Biochemist: What is the target, and where does the binder sit?

Structural biologist: It is ribosomal RNA large subunit methyltransferase I from Bacteroidota, possibly just one domain of it. The site combines exposed aromatic rings with basic side chains and small polar residues, mostly on loops and short helices.

Biochemist: The target sequence is MAYSSIILKKGKQEPLLRKHPWIFSGAIHHHEGEVNVGDIVAVYSFDRQLMGYGLFEEGSLAVKMISFETSPDEEDF

The starting design, an 89-residue minibinder, is SNFSRETVERMAEIVSASLDSVERELDEYEEELRAYPISISDFEALARELNRSYLRIKEYGLEEEFGARADDLEDRFFDALDRNRELSR

Folding the sequences together gives this model.
């Protein structure tokens, strides 16, 4: 039911506030739960504010955002 | 870790050169964006290049030496992407 989580380093939420779609691996503080390539993950600021949901990607980008508000099964995709 | 001193020094040179390359591209992007938009695919390619540097920094424990520089380039990257959105409407 619940997605695994990515917790961002302090301050790294700023691009997401501007709806930028990419999270670099250097912006990630830690994971909570098991995270595998292709999983949908919940993305939180360091202060635990939910920023949205993204795909954990293989390769050179860490997460591509797919939703900035609510769970993908509840939002405007 | 049990990387030799020579290996760590070599990887630091590689990371430094990679960040230099990202910075030169960002300089070019910032100049181009004074007048013309840049394709989103070019931004994605640059993002992937910067992220490869982040991955090497983490793998070889080079955060103290290069972390702040990589973060600065990331900030510039997103500022450039914002500028591009303004030009592209």
């Amino acid at each position: 039911m619940a997605y695994s989580s990515i917790i961002l380093k302090k301050g790294k939420q700023e691009p997401l506030l501007r709806k930028h779609p990419w999270i670099f691996s250097g912006a990630i503080h830690h994971h909570e739960g098991e995270v595998n390539v292709g999983d949908i993950v919940a993305v939180y600021s360091f202060d635990r504010q939910l920023m949205g949901y993204g795909l954990f990607e293989e390769g050179s980008l860490a997460v591509k955002m797919i939703s900035f508000e609510t769970s993908p099964d509840e939002e405007d995709f | 870790s049990n990387f030799s001193r020579e290996t760590v020094e070599r990887m630091a040179e590689i990371v430094s050169a990679s960040l230099d390359s990202v910075e030169r591209e960002l300089d070019e992007y910032e100049e181009e964006l004074r007048a013309y938009p840049i394709s989103i695919s070019d931004f994605e390619a640059l993002a992937r290049e910067l992220n490869r540097s982040y991955l090497r920094i983490k793998e070889y424990g080079l955060e103290e030496e290069f972390g702040a520089r990589a973060d600065d380039l990331e900030d510039r990257f997103f500022d450039a992407l914002d500028r591009n959105r303004e030009l592209s409407r």

How do they meet?

Structural biologist: The binder's second helix lies against the target's Trp22, Phe24, Ser25 and Ser60, while its third reaches Lys12, Arg18 and His20 and shares the aromatic patch. All structures and binding effects here are computed from modelled interfaces, not measured.

Biochemist: What happens with phenylalanine in place of Glu44, in the binder's second helix?

Structural biologist: That is predicted to be damaging. Glu44 rests against the target's Trp22 and forms a salt bridge with Lys64. A ring cannot supply that charge, which may be the trouble, but the mutant has no reliable placement to inspect.

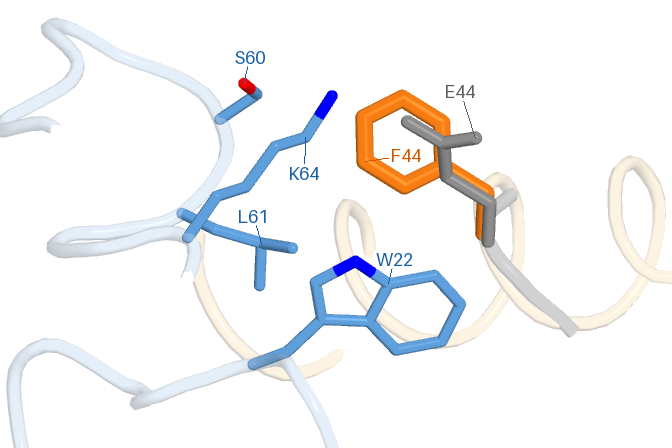
Phenylalanine in place of Glu44 near Trp22 and Lys64, with the old side chain gray, the new one orange and target residues blue. These views use one predicted model apiece and draw its polar contacts as dashes; only those that persist from model to model count as bonds in the text.

Biochemist: And threonine in place of Asp71, in the third helix?

Structural biologist: It is predicted to be tolerated, with no real change. Asp71 pairs with the target's Lys12, which threonine only grazes. The binder's Glu74 also pairs with that lysine, perhaps making one bridge dispensable. The starting sequence remains the working design.

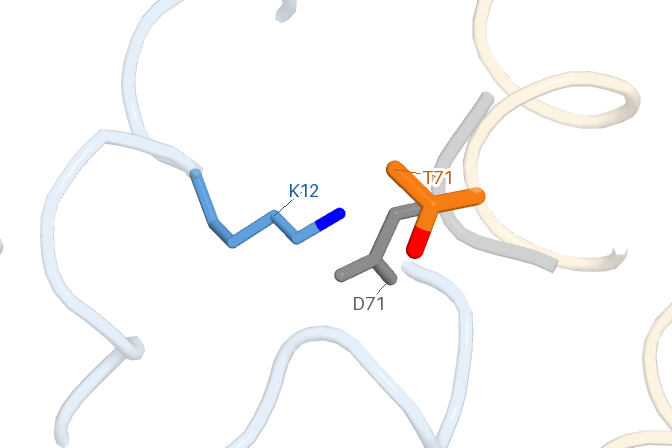
Threonine in place of Asp71, beside the target's Lys12.

Biochemist: What about leucine in place of Phe78?

Structural biologist: It scores below the working design. Phe78 nestles against the target's Pro15, His20 and Phe24. Leucine is hydrophobic too, but may lack the broad, flat face to cover them. Its own contacts are uncertain because the mutant does not dock convincingly.

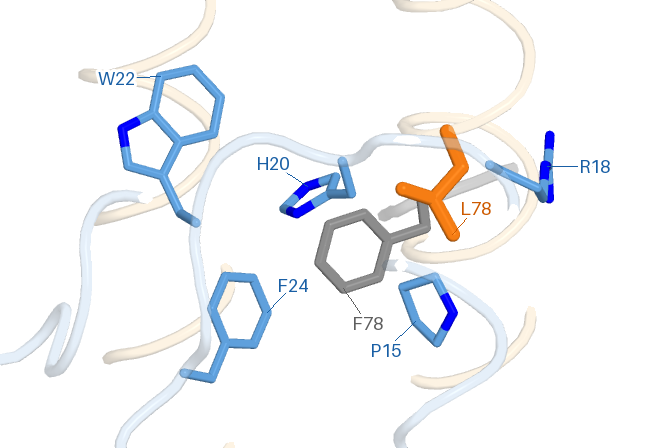
Leucine in place of Phe78, with the target's Pro15, His20 and Phe24.

Biochemist: Suppose we have tryptophan in place of Tyr54, in the second helix?

Structural biologist: That is predicted to boost binding greatly. Tyrosine touches the target's Phe24 and Gly26, whereas tryptophan lies mainly on Gly26. Glycine leaves its backbone exposed, a plausible seat for a wide ring. The binder's Lys58 also now meets the target's Ser25 and hydrogen-bonds to its backbone, so part of the gain may be indirect. This becomes the working design.

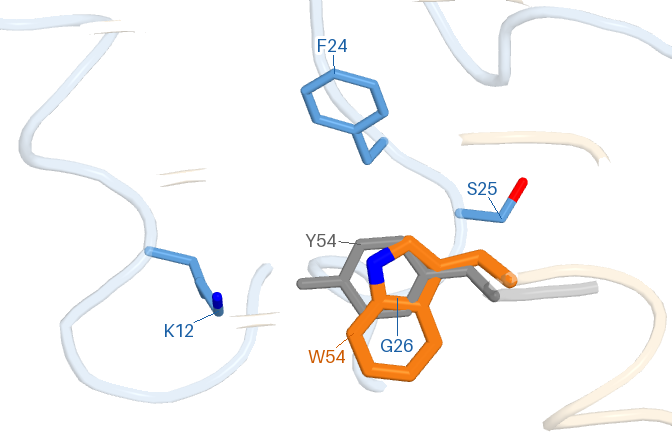
Tryptophan in place of Tyr54, near the target's Phe24, Ser25 and Gly26.

Biochemist: How about phenylalanine in place of Leu50, serine in place of Asp71, aspartate in place of Glu74 and lysine in place of Leu81, together?

Structural biologist: The set is expected to hurt badly, and no dependable complex emerges. It alters both acids that pair with the target's Lys12, adds bulk against Phe24 and puts a charge where leucine meets Trp22. No single swap can be blamed.

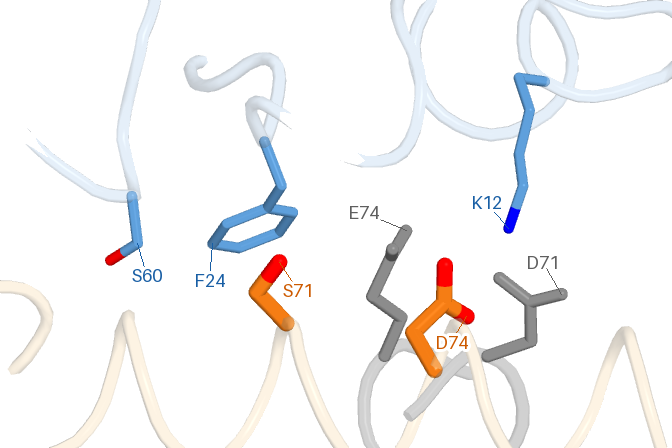
Aspartate in place of Glu74 and serine in place of Asp71, near the target's Lys12 and Phe24.

Biochemist: And phenylalanine in place of Asp82?

Structural biologist: It scores far below the working design. Asp82 makes a salt bridge with the target's Arg18 and a hydrogen bond with His20. Phenylalanine can make neither and only brushes those residues, suggesting that this spot needs a polar partner.

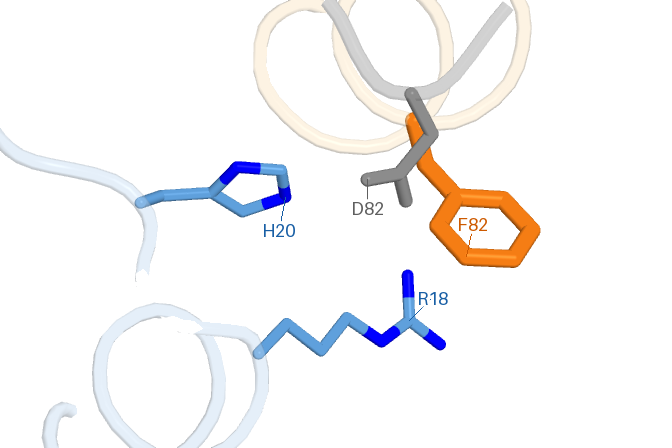
Phenylalanine in place of Asp82, beside the target's Arg18 and His20.

Biochemist: What does valine do in place of Phe78?

Structural biologist: It is predicted to diminish binding. Valine keeps contact with the target's Pro15 and His20 but no longer reaches Phe24. Together with the leucine result, that suggests the ring's size and shape matter beyond hydrophobicity.

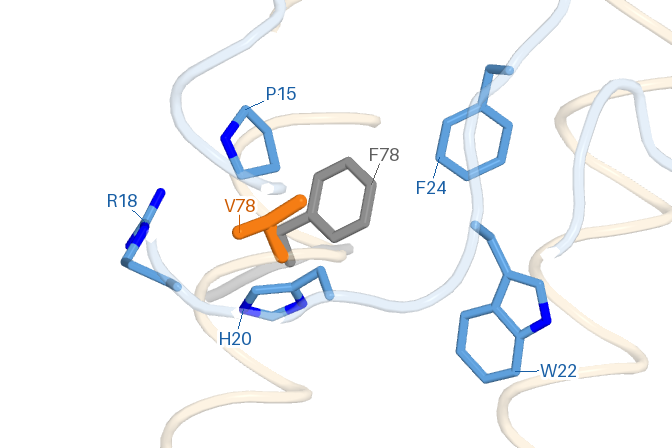
Valine in place of Phe78, with the target's Pro15, His20 and Phe24.

Biochemist: And isoleucine in place of Arg48, in the second helix?

Structural biologist: That is predicted to be advantageous. Arginine lies against the target's Ser60 and Leu61, and isoleucine keeps only Ser60. The binder's Glu44 is also no longer close to the target's like-charged Glu57. Easing that repulsion, or using a less flexible side chain, might help, though the contacts don't settle it. Ile48 joins the working design.

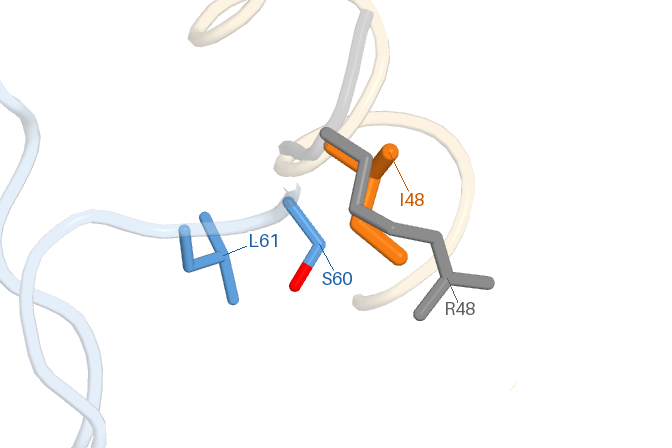
Isoleucine in place of Arg48, beside the target's Ser60 and Leu61.

Biochemist: What about glutamate in place of Asn51?

Structural biologist: It scores about level with the working design. Both residues hydrogen-bond to the side chain and backbone of the target's Ser25 and touch Leu61. Glutamate gives up Phe24 and a bond to the Ser60 backbone, but sits snugly against Ser25. Keeping that serine engaged may be enough. Asn51 stays for now.

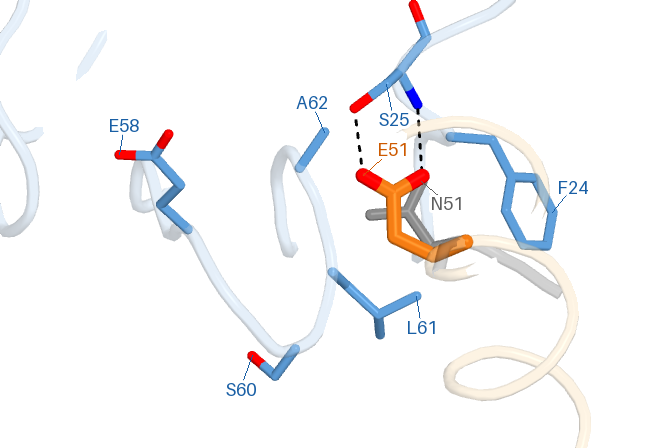
Glutamate in place of Asn51, near the target's Phe24, Ser25, Ser60 and Leu61.

Biochemist: And leucine in place of Phe43?

Structural biologist: The swap is predicted to be tolerated, without gain, and is not carried forward. Phe43 touches the target's Trp22, while leucine has no lasting contact with the target. The binder's Ile40 and Glu44 also cover that ring, which may cushion the loss.

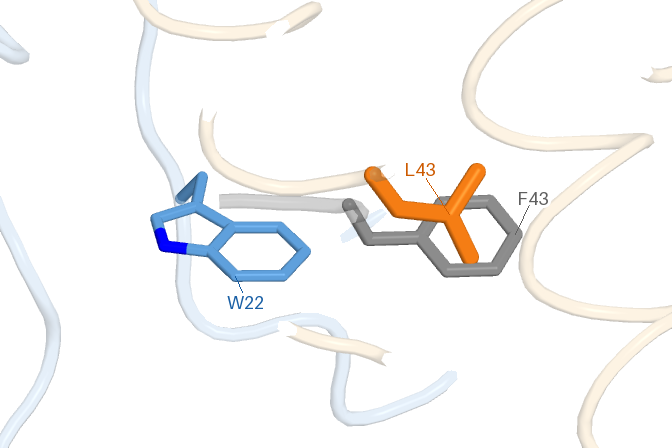
Leucine in place of Phe43, beside the target's Trp22.

Biochemist: How does aspartate fare in place of Ile48?

Structural biologist: It is predicted to be severely damaging. Isoleucine leans on the target's Ser60, and the mutant finds no trustworthy binding position. Since arginine and isoleucine both fare better, a short acid may be a poor match for a stretch that already carries the target's Glu57 and Glu58.

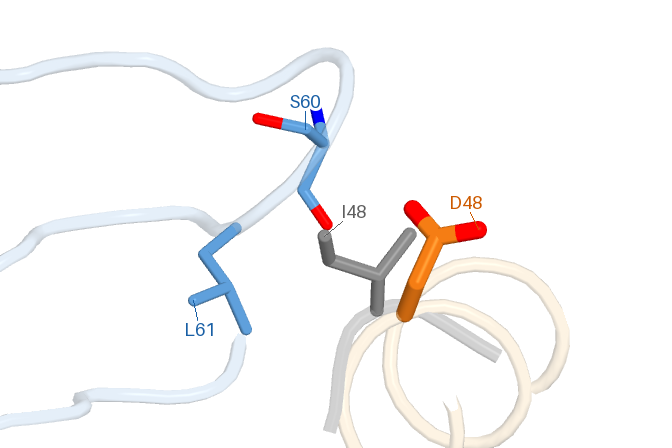
Aspartate in place of Ile48, overlaid on the working design's pose near the target's Ser60 and Leu61.

Biochemist: Take histidine in place of Ile48, tyrosine in place of Leu50, tyrosine in place of Phe77 and lysine in place of Phe78. What then?

Structural biologist: That mutant scores far below the working design and cannot be placed with confidence. The original residues cover the target's Ser60 and the patch around Trp22 and Phe24, and every replacement is more polar. Losing Phe78 is a suspect, given the earlier swaps there, but its share is unknown.

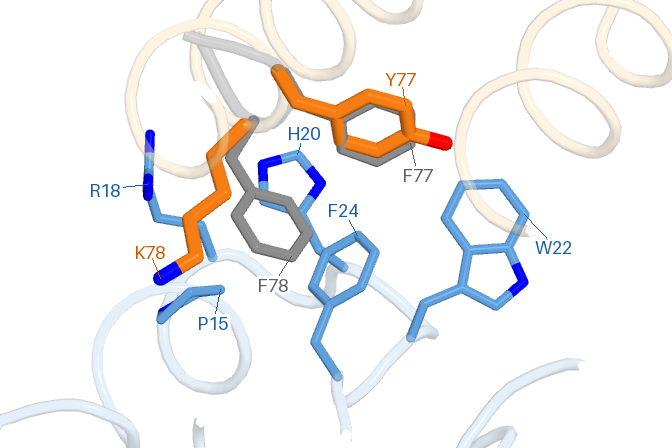
Lysine in place of Phe78 and tyrosine in place of Phe77, overlaid on the working design's pose near the target's His20, Trp22 and Phe24.

Biochemist: And isoleucine in place of Asp71?

Structural biologist: It is expected to hurt a great deal. The salt bridge to the target's Lys12 disappears, and isoleucine makes no stable contact instead. Yet threonine also loses the bridge and is tolerated, albeit in the starting design. The position may need polarity more than charge, but the contacts alone don't explain the gap.

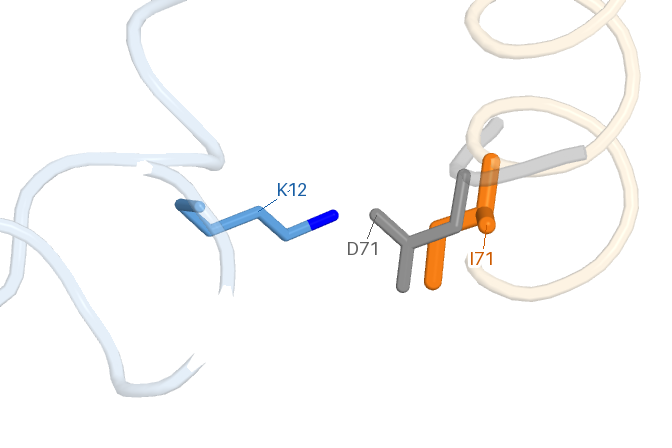
Isoleucine in place of Asp71, with the target's Lys12.

Biochemist: What about tryptophan in place of Phe43, glutamate in place of Asn51, leucine in place of Phe77 and glutamine in place of Arg89?

Structural biologist: Together they are expected to help, and all enter the working design. Trp43 keeps the contact with the target's Trp22, which the binder's Ala47 now touches too. Glu51 holds Ser25 and lies against Phe24 and Leu61. Leu77 retains Phe24 but lets go of Trp22, and position 89 stays off the interface. Glu51 alone makes little difference, and the others are not isolated, so the credit goes to the set.

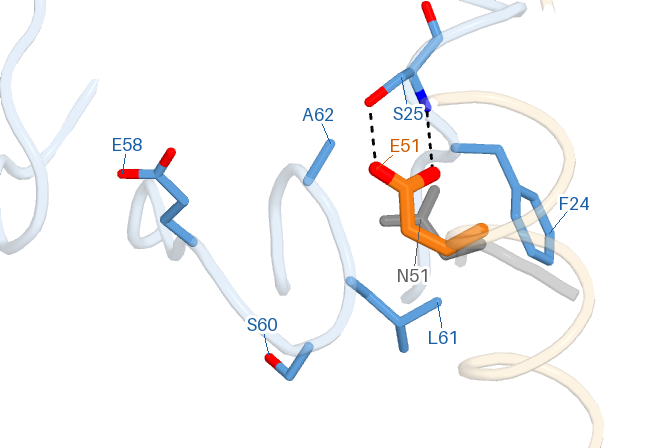
Glutamate in place of Asn51, with the target's Phe24, Ser25 and Leu61.

Biochemist: And methionine in place of Glu44, proline in place of Glu51, valine in place of Leu55 and valine in place of Glu74?

Structural biologist: They are predicted to diminish binding sharply, leaving no credible complex. The lost glutamates supply salt bridges to the target's Lys64 and Lys12 and hydrogen bonds to Ser25, while Leu55 is marginal. Proline may also distort the helix. These effects cannot be separated.

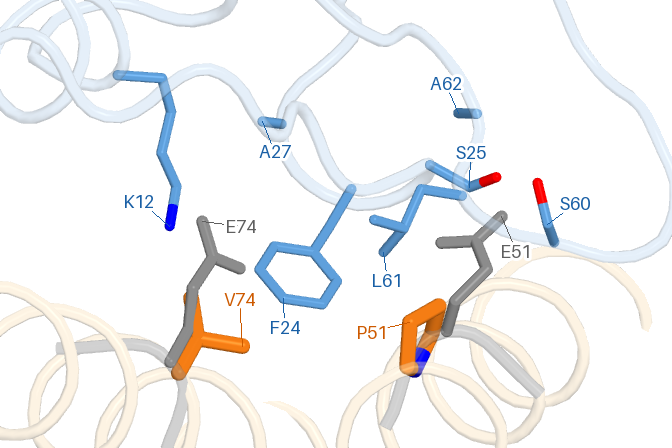
Proline in place of Glu51 and valine in place of Glu74, overlaid on the working design's pose near the target's Lys12, Phe24 and Ser25.

Biochemist: What does isoleucine do in place of Leu55?

Structural biologist: It scores above the working design and is carried forward. Both side chains merely skim the target's Ser25, so the contacts offer no explanation.

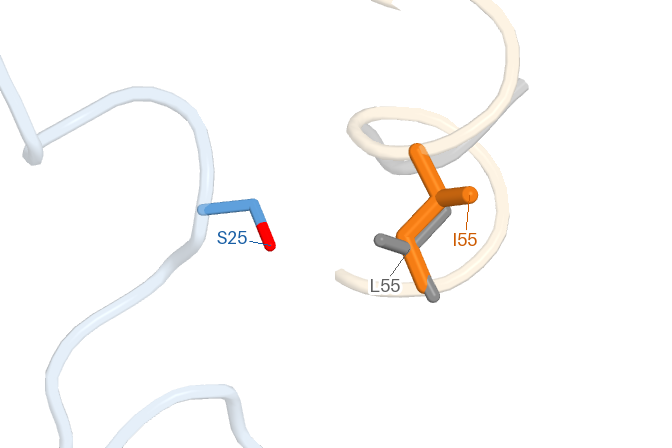
Isoleucine in place of Leu55, beside the target's Ser25.

Biochemist: How about phenylalanine in place of Glu44, tyrosine in place of Glu51, isoleucine in place of Leu77 and alanine in place of Leu81?

Structural biologist: The combination is predicted to be very damaging, with no reliable docking. It removes the acids facing the target's Lys64 and Ser25, reshapes a contact with Phe24 and trims one with Trp22. Phe44 is unfavorable alone in the starting design, but the others may contribute.

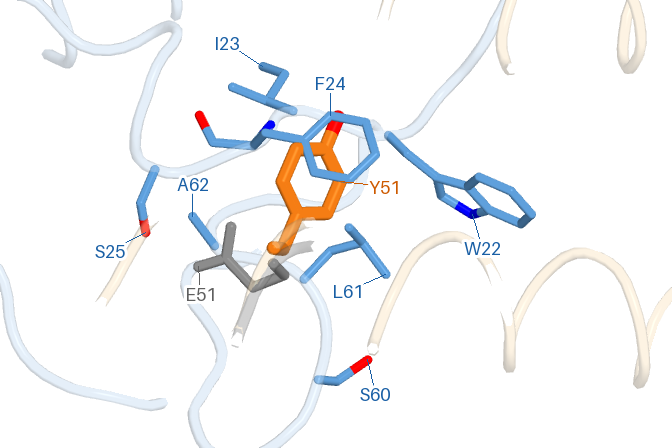
Tyrosine in place of Glu51, overlaid on the working design's pose near the target's Phe24, Ser25 and Leu61.

Biochemist: And alanine in place of Phe78?

Structural biologist: It scores far below the working design and yields no convincing arrangement. A methyl group presumably cannot span the target's Pro15, His20 and Phe24 as the ring does. That fits the milder losses with leucine and valine, though the backgrounds differ.

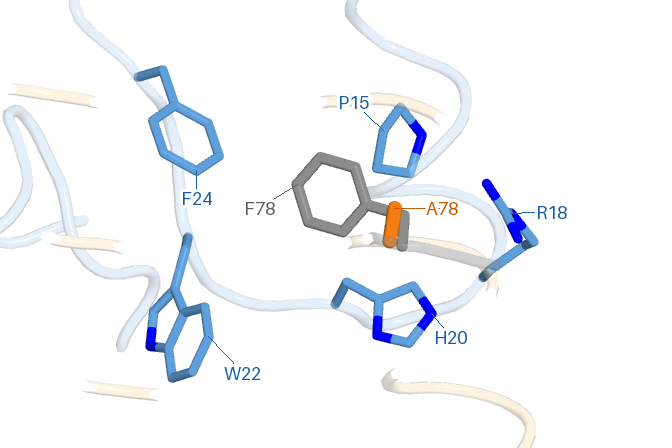
Alanine in place of Phe78, overlaid on the working design's pose near the target's Pro15, His20 and Phe24.

Biochemist: Which design comes out best overall?

Structural biologist: The one carrying Trp43, Ile48, Glu51, Trp54, Ile55, Leu77 and Gln89. It scores far above the start, and its interface is predicted with confidence.

Its sequence is SNFSRETVERMAEIVSASLDSVERELDEYEEELRAYPISISDWEALAIELERSWIRIKEYGLEEEFGARADDLEDRLFDALDRNRELSQ

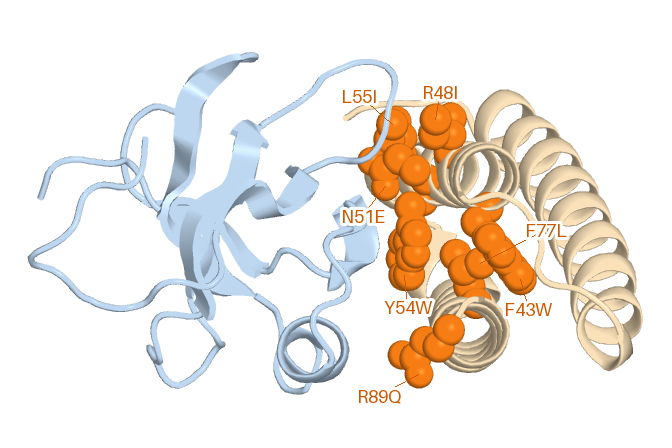
The whole final complex, with the target pale blue, the binder pale orange and side chains that differ from the start as orange spheres.

Biochemist: So what does this target want from a binder?

Structural biologist: The predictions favor hydrophobic cover for its aromatic patch, bordered by polar partners. On the binder, that means phenylalanine at 78 against the target's Pro15, His20 and Phe24, and tryptophan at 54 over Gly26. Nonpolar residues at 40, 43, 47, 50, 77 and 81 complete the cover of Trp22 and Phe24, with some latitude at 43. Isoleucine is favored at 48 and 55.

Around that core, they favor the binder's Asp82 facing Arg18 and His20, Glu44 facing Lys64, and asparagine or glutamate at 51 bonding to Ser25. Asp71 and Glu74 meet the target's Lys12, although threonine can serve at 71. They argue against shrinking Phe78, putting aspartate at 48, or trading the acids at 44, 71 and 82 for bulky hydrophobic side chains.